# Reshaping an antibody interface against a DUF4398 protein

The target was a DUF4398 domain-containing protein from Halioglobus. Its site lay along helices that mix hydrophobic, polar and charged side chains.

Target sequence: MKTLLSIPLFIAATHVSAACYSERPSEAPVLADGSVASKAEMLKSQEAVNDYVAKIRTFLDCNKSRLDDLEHNFYVNEAYSVAGAYNAELQEYRTRDVVAGR

Starting antibody Fv: VH: QVQLVQSGAEVKKPGASVKVSCKASGYTFTGSNLHWVRQAPGQGLEWMGTIDPKDGETNYAQKFQGRVSMTRDTSTSTVYMELSSLRYEDTAVYYCARLLMPYNPPPLDDEDSDKDYWGQGTLVTVSS VL: QSVLTQPASVSGSPGQSITISCTGTSSDVGEYQYVSWYQQHPGKAPKLMIYEVSKRASGVSSRFSGSKSGNTASLTISGLQAEDEADYYCFSGTLSGIYVFGGGTKLTVL

This is the structural model for those sequences.
């Protein structure tokens, strides 16, 4: 029952300047499987991660005075988790040709 | 191989501006942020700011707000740092660097993802 | 603004272990999530030794280790050698893209 009782993070946007548009990040990107992905698919995943992390950063910057510590840390951890997941796939991608039988 | 090559040493008078360039090669230029770090003689390292070469977005250390401007030219894979209203204490070596960041993936075309890369440094001397 | 405080100097004898601390000045900014450590010999650019608190950079000896407890990160050098004599900087920042170096620690090997 945690989804509908979350504090709306956009309430304080009544004083938004031209430089502070922020949409709440909703969903982490689906990443390529490094064990089988093409170079193009890996590049697409890298771009998706960078864009998602940038969206989180913009959201946190625009809302930092309005977020409590728990919600702030949730999004910081989300950025961390997505980047870490991609780095794991990248490691698989880089090493798959050196594994025996690959 | 990743290389960051900076423009040559500069001598400037107080009150002038200096613009240092940093040309990147050996990786996808828009795939990673570049940072500027300076070091005055006998002093510690000082982070000045960063630029995202994809869209030109910058973040500056508070100390340099209003005096520093970072820009890039994607057609030449070059970033620029301009410091205005120079003072004697701005005498320093200025480095550009591609720093290893845990929450931003390294460029796919890196040979080694466990290191960062530094330019050779640019000495800026502010003297009357 | 956030500041990373390091001791100005530390010293040790060859073969000993030493630890350099790096303490944040604001606990309400949250904990430092990622800390890097740089080694710098005179006249050289800094060299990355440790990233993400405890991961060694490429080619770095296992004599170097990093850790973090609360608002303090630590760099430990075991089996101290003459070439370890250098300046050491911690470096950290936030996801929002603001970073800071510590003031630096001069390590002397006696």
């Amino acid at each position: 029952m945690k989804t509908l009782l979350s504090i709306p993070l956009f309430i304080a946007a009544t004083h938004v300047s031209a430089a502070c548009y922020s949409e709440r990040p909703s969903e982490a990107p689906v990443l390529a499987d490094g064990s089988v992905a093409s170079k193009a698919e890996m590049l697409k995943s890298q771009e998706a991660v960078n864009d998602y992390v940038a969206k989180i950063r913009t959201f946190l910057d625009c809302n930092k005075s309005r977020l409590d510590d728990l919600e702030h840390n949730f999004y910081v951890n989300e950025a961390y988790s997505v980047a870490g997941a991609y780095n794991a796939e990248l490691q698989e991608y880089r090493t798959r040709d050196v594994v025996a039988g690959r | 191989q990743v290389q960051l090559v900076q423009s040559g040493a500069e001598v400037k008078k107080p009150g002038a501006s200096v613009k240092v360039s940093c040309k990147a090669s050996g990786y996808t230029f828009t795939g990673s942020n570049l940072h500027w770090v300076r070091q005055a003689p006998g002093q510690g390292l000082e982070w000045m700011g960063t630029i995202d070469p994809k869209d030109g977005e910058t973040n500056y250390a508070q100390k340099f707000q209003g005096r520093v401007s970072m820009t890039r030219d994607t057609s030449t894979s070059t970033v620029y740092m301009e410091l205005s209203s120079l003072r004697y204490e701005d005498t320093a070596v200025y480095y550009c660097a591609r720093l290893l960041m845990p929450y931003n993936p390294p460029p796919l075309d890196d040979e080694d993802s466990d290191k960062d890369y530094w330019g050779q440094g640019t000495l800026v001397t502010v003297s009357s | 603004q956030s500041v990373l405080t390091q001791p100005a100097s530390v010293s040790g004898s060859p073969g000993q272990s030493i630890t350099i601390s790096c303490t944040g000045t604001s606990s309400d900014v949250g904990e430092y999530q990622y800390v890097s450590w740089y080694q710098q010999h005179p006249g050289k650019a800094p060299k990355l030794m440790i990233y993400e608190v405890s991961k060694r950079a490429s080619g770095v000896s296992s004599r170097f280790s990093g850790s973090k407890s609360g608002n303090t990160a630590s760099l430990t050098i075991s089996g101290l050698q003459a070439e370890d004599e250098a300046d050491y900087y911690c470096f950290s920042g936030t996801l929002s893209g603001i970073y800071v170096f510590g003031g630096g620690t001069k390590l002397t090997v006696l």

Antibody residues carry a VH or VL label, and all others belong to the target. Numbering runs sequentially along each chain, without an antibody scheme. A script chose the swaps, and each variant was built on and compared with the best design so far, the current lead. All structures and binding effects were computed, and none was tested experimentally.

## Variant 1

VL Leu95 to His changed CDR-L3. The starting design had no reliable pose, so the leucine's partners were unknown. The variant ranked worse and was dropped. It also lacked a dependable pose, leaving no contacts to explain the result.

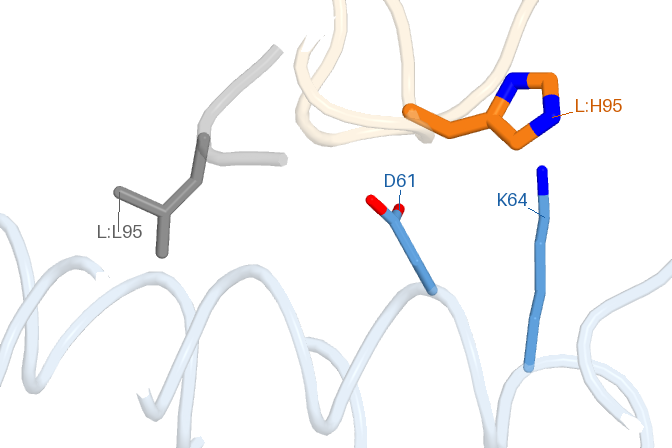
VL Leu95 (gray) to His (orange) near target Asp61 and Lys64 (blue), with the old binder overlaid on the new pose. Throughout, dashed lines are the polar contacts of just the one model drawn; the description keeps to bonds found in a majority of the models.

## Variant 2

Four swaps came together: VH Asn59 to Tyr, VH Pro107 to Tyr, VL Tyr34 to Glu and VL Leu95 to Tyr. None of the old residues had established contacts. The set was predicted to weaken binding and was discarded. Placement remained uncertain, and no single swap could be blamed.

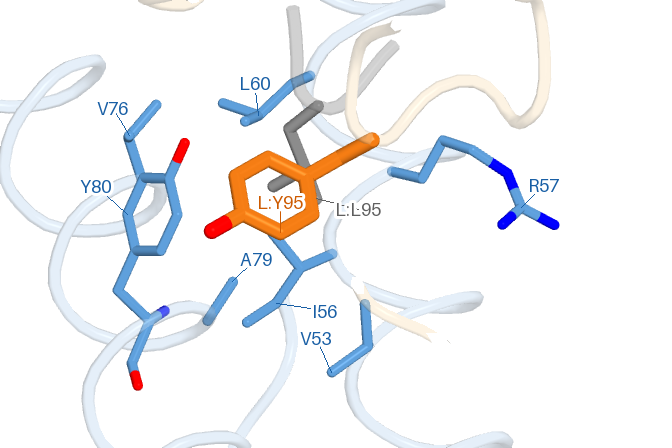
VL Leu95 to Tyr among target residues including Arg57, Val76 and Ala79.

## Variant 3

VH Asp110 to Leu replaced a CDR-H3 acid, whose partners were unknown, with a hydrophobic side chain. This was inferior by the score, so the aspartate stayed. Without a trustworthy pose for either design, the cause was unclear.

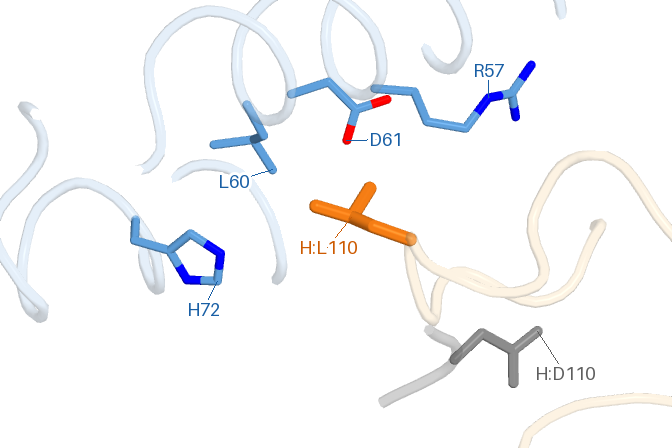
VH Asp110 to Leu near target Arg57, Leu60, Asp61 and His72, with the old binder overlaid on the new pose.

## Variant 4

VH Asn33 to Lys added positive charge at a CDR-H1 position with no known contacts. Predicted binding was essentially unchanged. The antibody still could not be placed reliably, and the starting design remained the current lead.

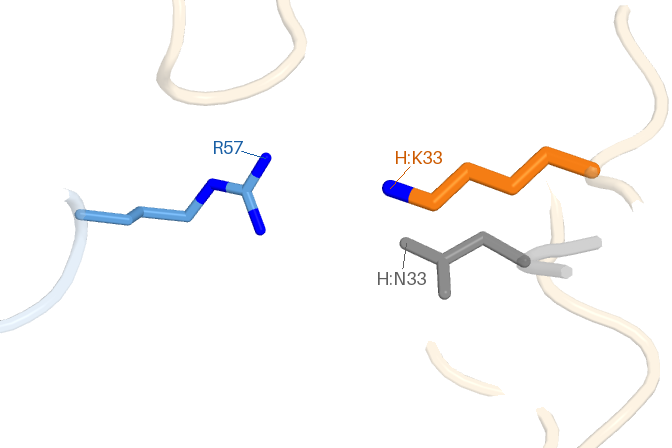
VH Asn33 to Lys beside target Arg57.

## Variant 5

VL Val29 to Asn put a polar amide into CDR-L1, where the valine had no assignable partners. The variant ranked far better and became the current lead.

A credible pose emerged, with VL Asn29 resting against His72 and hydrogen-bonding to it through the backbone. Since valine has the same backbone groups, asparagine may have helped by favoring a loop shape that presented them to the target.

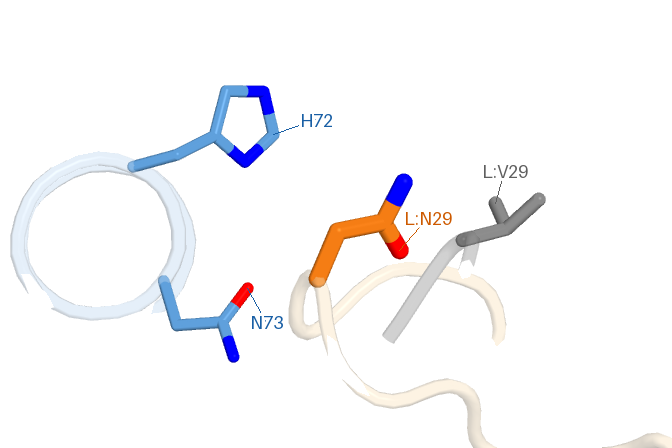
VL Val29 to Asn near target His72 and Asn73, with the old binder overlaid on the new pose.

## Variant 6

VH Tyr103 to Asp replaced a CDR-H3 ring that lay against Ala79 and Tyr80. The modelled interface deteriorated, and the tyrosine was retained.

The aspartate formed a salt bridge with Arg57 and still met Tyr80, but the pose shifted and VL Leu95 lost its packing against Val76. The charge pair probably could not repay the loss of a broad ring over this nonpolar patch.

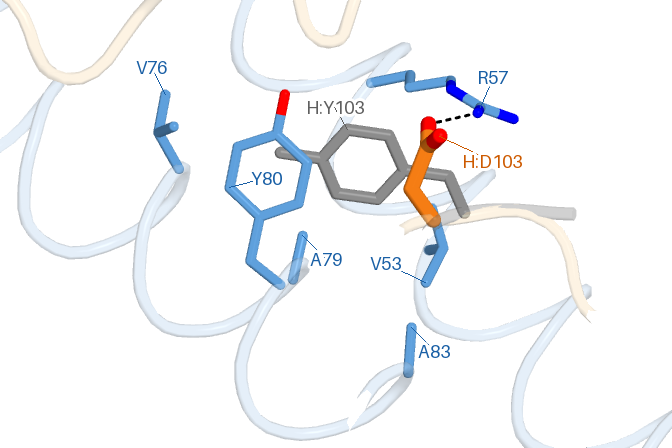
VH Tyr103 to Asp with target residues including Arg57, Ala79 and Tyr80.

## Variant 7

VL Ser96 to Gln lengthened a CDR-L3 residue that only grazed Arg57. The swap was predicted to strengthen binding and was carried forward.

Glutamine packed against Arg57 and hydrogen-bonded to that residue's backbone. Its extra length likely let a polar group span a gap that serine could not.

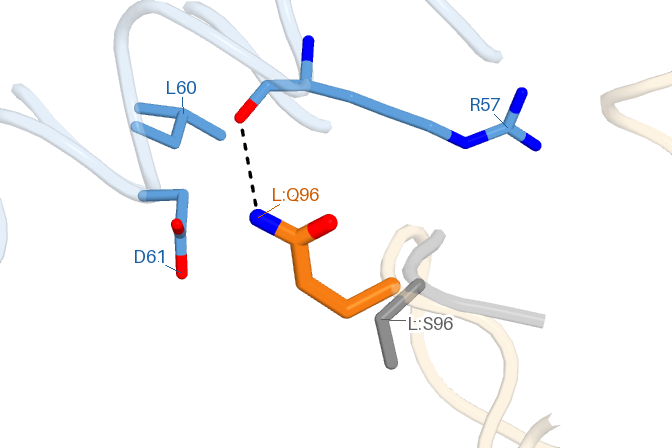
VL Ser96 to Gln near target Arg57, Leu60 and Asp61.

## Variant 8

CDR-H3 received VH Asn104 to Ser, VH Pro106 to Arg, VH Leu108 to Ile and VH Asp112 to Gly. The asparagine had brushed Arg57, and the aspartate Arg94. The proline had a backbone hydrogen bond to Gln46 and lay against Leu90, while the leucine sat among Lys39, Met42, Leu43 and Tyr93. The modelled interface improved, and all four swaps entered the current lead.

VH Ser104 and VH Arg106 made backbone hydrogen bonds to Asn87, with the Gln46 bond preserved. VH Ile108 added Leu90 to the leucine's partners, and VH Gly112 skimmed Gln91 and Arg94. Among other changes, VL Tyr34 gained a hydrogen bond to Asn77 and VH Tyr103 reached Val76, although CDR-L1 gave up some packing. The loop may have seated better as a whole, but no swap could be credited alone.

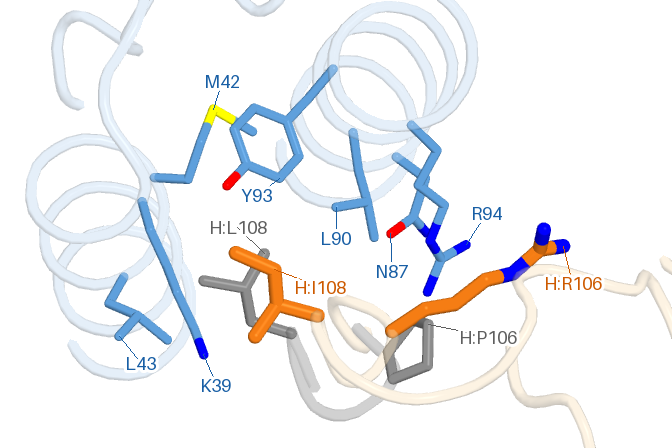
VH Leu108 to Ile and VH Pro106 to Arg with target residues including Met42, Leu43, Asn87 and Leu90.

## Variant 9

VL Leu95 to Tyr was now tried alone. The leucine packed against Arg57, Val76 and Ala79 and made a backbone hydrogen bond to Arg57. The variant ranked worse and was set aside.

Tyrosine additionally reached Val53, Ile56 and Leu60 and hydrogen-bonded to the Val53 backbone. However, VL Gln33 and VL Tyr34 lost their hydrogen bonds to Asn77. Fitting the larger ring apparently cost the neighboring loop more than it gained locally.

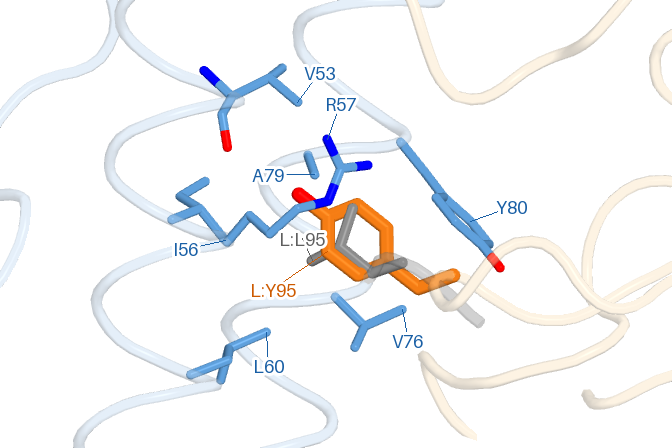
VL Leu95 to Tyr with target residues including Val53, Ile56, Arg57 and Leu60.

## Variant 10

VL Gly30 to Thr added a small branched side chain where glycine lightly touched Asn73 and Val76. The two designs ranked about level, and the current lead stood. Threonine merely brushed His72, which suggested that it was tolerated but had little to grip.

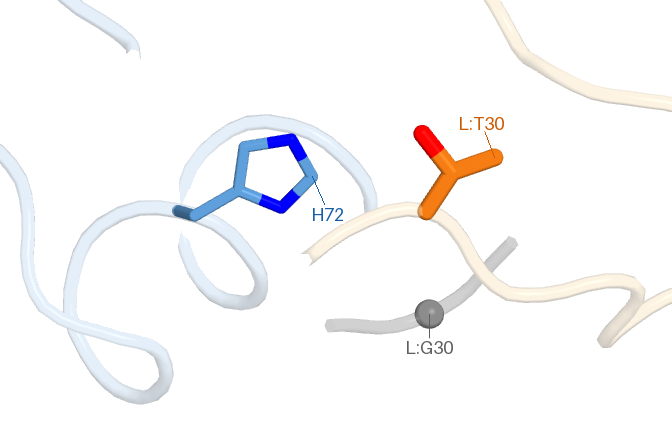
VL Gly30 to Thr beside target His72, with the old binder overlaid on the new pose.

## Variant 11

VL Gly30 to Met placed a long, flexible side chain at the same spot next to Asn73 and Val76. It was predicted to diminish binding sharply, so glycine stayed.

Methionine packed against Asn73, and VH Asp109 gained a salt bridge with Lys39. Yet hydrogen bonds vanished between VL Asn29 and His72, VL Tyr34 and Asn77, and VL Glu52 and Tyr80. A position that accepted threonine perhaps could not hold methionine without displacing the surrounding VL surface.

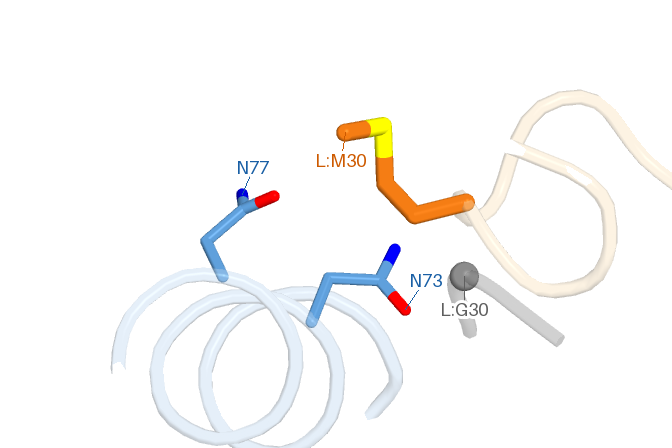
VL Gly30 to Met near target Asn73 and Asn77.

## Variant 12

VL Leu95 to Glu introduced an acid where leucine lay against Arg57, Val76 and Ala79. The result was far inferior by the score and was not kept.

The antibody no longer had a reliable pose. Despite the nearby arginine, burying a carboxylate beside valine and alanine would probably carry a steep cost in lost hydration.

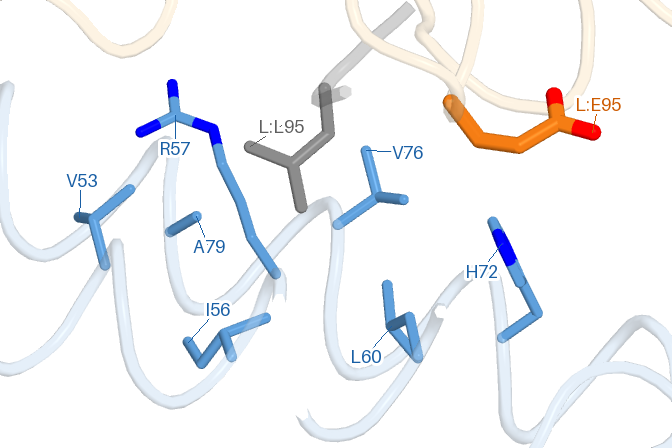
VL Leu95 to Glu, overlaid on the earlier design's pose, with target residues including Arg57, Val76 and Ala79.

## Variant 13

VH Ile108 to Ser put a small polar residue where isoleucine nestled among Lys39, Met42, Leu43, Leu90 and Tyr93. The modelled interface deteriorated greatly, and isoleucine was retained.

Serine made only glancing contacts there. VL picked up interactions with Tyr80 and Asn87, but VL Tyr34 lost its bond to Asn77, and CDR-H3 lost packing at Val76 and Gln46. The isoleucine thus appeared to be a hydrophobic anchor for the loop.

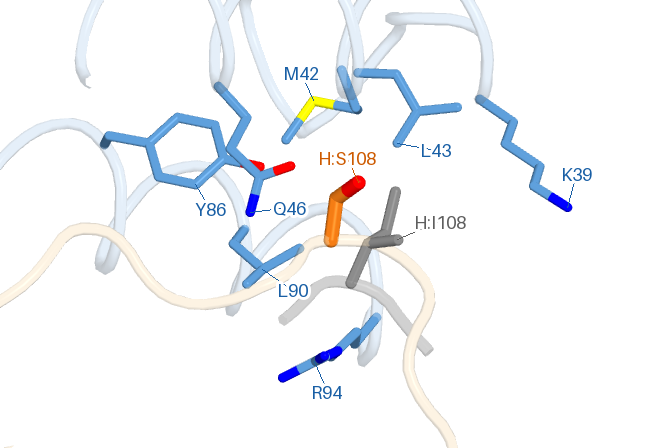
VH Ile108 to Ser with target residues including Met42, Leu43 and Leu90.

## Variant 14

This variant combined VH Ser104 to Asp with three reversions: VH Gly112 to Asp, VL Asn29 to Val and VL Gln96 to Ser. The serine had hydrogen-bonded to Asn87, the asparagine to His72, and the glutamine to Arg57 and Asp61, while the glycine skimmed Gln91 and Arg94. The combination ranked far worse and was rejected.

Those hydrogen bonds disappeared. VL Val29 had no stable partner and the other new residues made only faint contact, although VH gained bonds elsewhere. The loss was consistent with the earlier gains at VL positions 29 and 96, but could not be divided among the swaps.

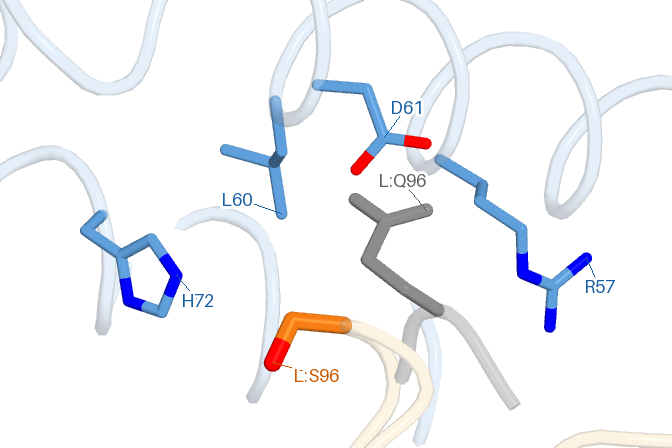
VL Gln96 to Ser near target Arg57, Leu60, Asp61 and His72.

## Variant 15

VH Ser104 to Asn was paired with VL Glu52 to Tyr in CDR-L2. The serine had a backbone hydrogen bond to Asn87, and the glutamate both packed against and hydrogen-bonded to Tyr80. The pair was predicted to weaken binding greatly, leaving the current lead in place.

Both replacements only grazed the target, and a new backbone bond from VH Ile108 to Arg94 did not compensate. The larger side chains may have fitted these polar contacts poorly, though either swap could have dominated.

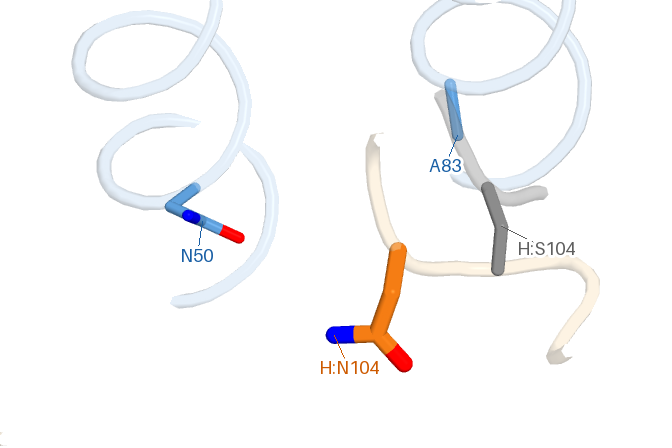
VH Ser104 to Asn near target Asn50 and Ala83.

## Variant 16

The swaps were VH Glu57 to Gly, VH Tyr103 to Phe, VH Arg106 to Lys and VL Tyr34 to Thr. The glutamate had no consistent partner, VH Tyr103 covered Val76, Ala79 and Tyr80, and the arginine's backbone bonded to Gln46 and Asn87. VL Tyr34 bonded to Asn77 and leaned on Tyr80. By the score this variant was much inferior, and it was discarded.

The glycine remained unengaged, phenylalanine kept only Tyr80, and lysine only Asn87. Threonine hydrogen-bonded to Tyr80 instead of Asn77, while VL Glu52 lost its hold on Tyr80. Several modest losses probably added up, even though two swaps were conservative.

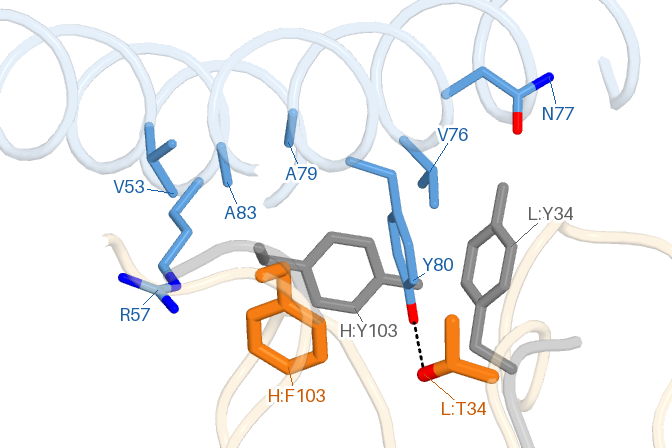
VH Tyr103 to Phe and VL Tyr34 to Thr with target residues including Val76, Asn77 and Tyr80.

## Variant 17

VH Gly31 to Asp in CDR-H1 accompanied VH Lys54 to Arg in CDR-H2. Neither old residue had a lasting target contact. Together they were predicted to boost binding, and both were kept.

The aspartate hydrogen-bonded to Gln46, the arginine brushed Asn50, and VH Asp109 gained a salt bridge with Lys39. A carboxylate suits the glutamine amide, so this bond plausibly extended the interface, but neither swap was tested alone.

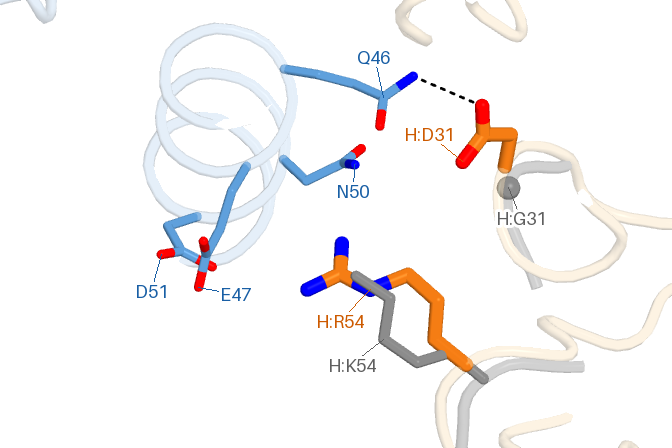
VH Gly31 to Asp and VH Lys54 to Arg near target Gln46, Glu47, Asn50 and Asp51.

## The resulting design

Variant 17 was the best overall, ranking far better than the start and with a confidently predicted interface. Its new residues were VL Asn29, VL Gln96, VH Asp31, VH Arg54, VH Ser104, VH Arg106, VH Ile108 and VH Gly112.

Final sequence: VH: QVQLVQSGAEVKKPGASVKVSCKASGYTFTDSNLHWVRQAPGQGLEWMGTIDPRDGETNYAQKFQGRVSMTRDTSTSTVYMELSSLRYEDTAVYYCARLLMPYSPRPIDDEGSDKDYWGQGTLVTVSS VL: QSVLTQPASVSGSPGQSITISCTGTSSDNGEYQYVSWYQQHPGKAPKLMIYEVSKRASGVSSRFSGSKSGNTASLTISGLQAEDEADYYCFSGTLQGIYVFGGGTKLTVL

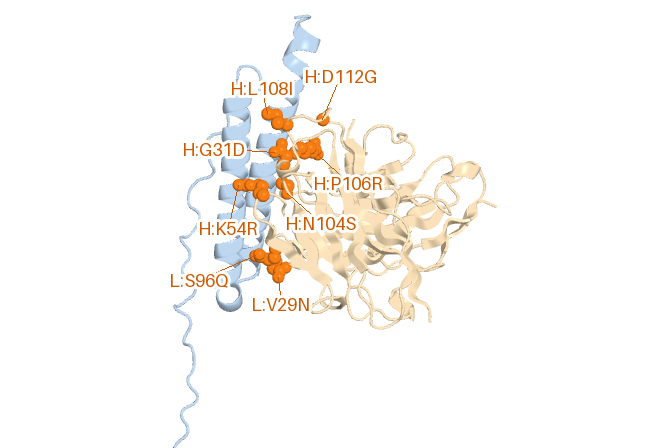
The final complex, with the target pale blue, the binder pale orange and side chains that differ from the start as orange spheres.

## What this target wants from a binder

In CDR-H3, the predictions favored an aliphatic anchor at VH 108 against Met42, Leu43, Leu90 and Tyr93, and tyrosine at VH 103 over Val76, Ala79 and Tyr80. Between them, VH Ser104 and VH Arg106 hydrogen-bonded through their backbones, so loop shape probably mattered. Acids completed this side, with VH Asp31 meeting Gln46, VH Asp109 pairing with Lys39 and VH Asp110 with Arg94.

In VL, they favored amides at positions 29 and 96, facing His72 and Arg57, and a medium-sized hydrophobic residue at 95. Better-ranked designs also preserved hydrogen bonds from VL Tyr34 to Asn77 and from VL Glu52 to Tyr80.

The predictions argued against acids at VH 103 or VL 95, a small polar residue at VH 108, a long side chain at VL 30 and a large ring at VL 95. Extra local contact tended not to pay when it came at the expense of the VL hydrogen bonds around Asn77 and Tyr80.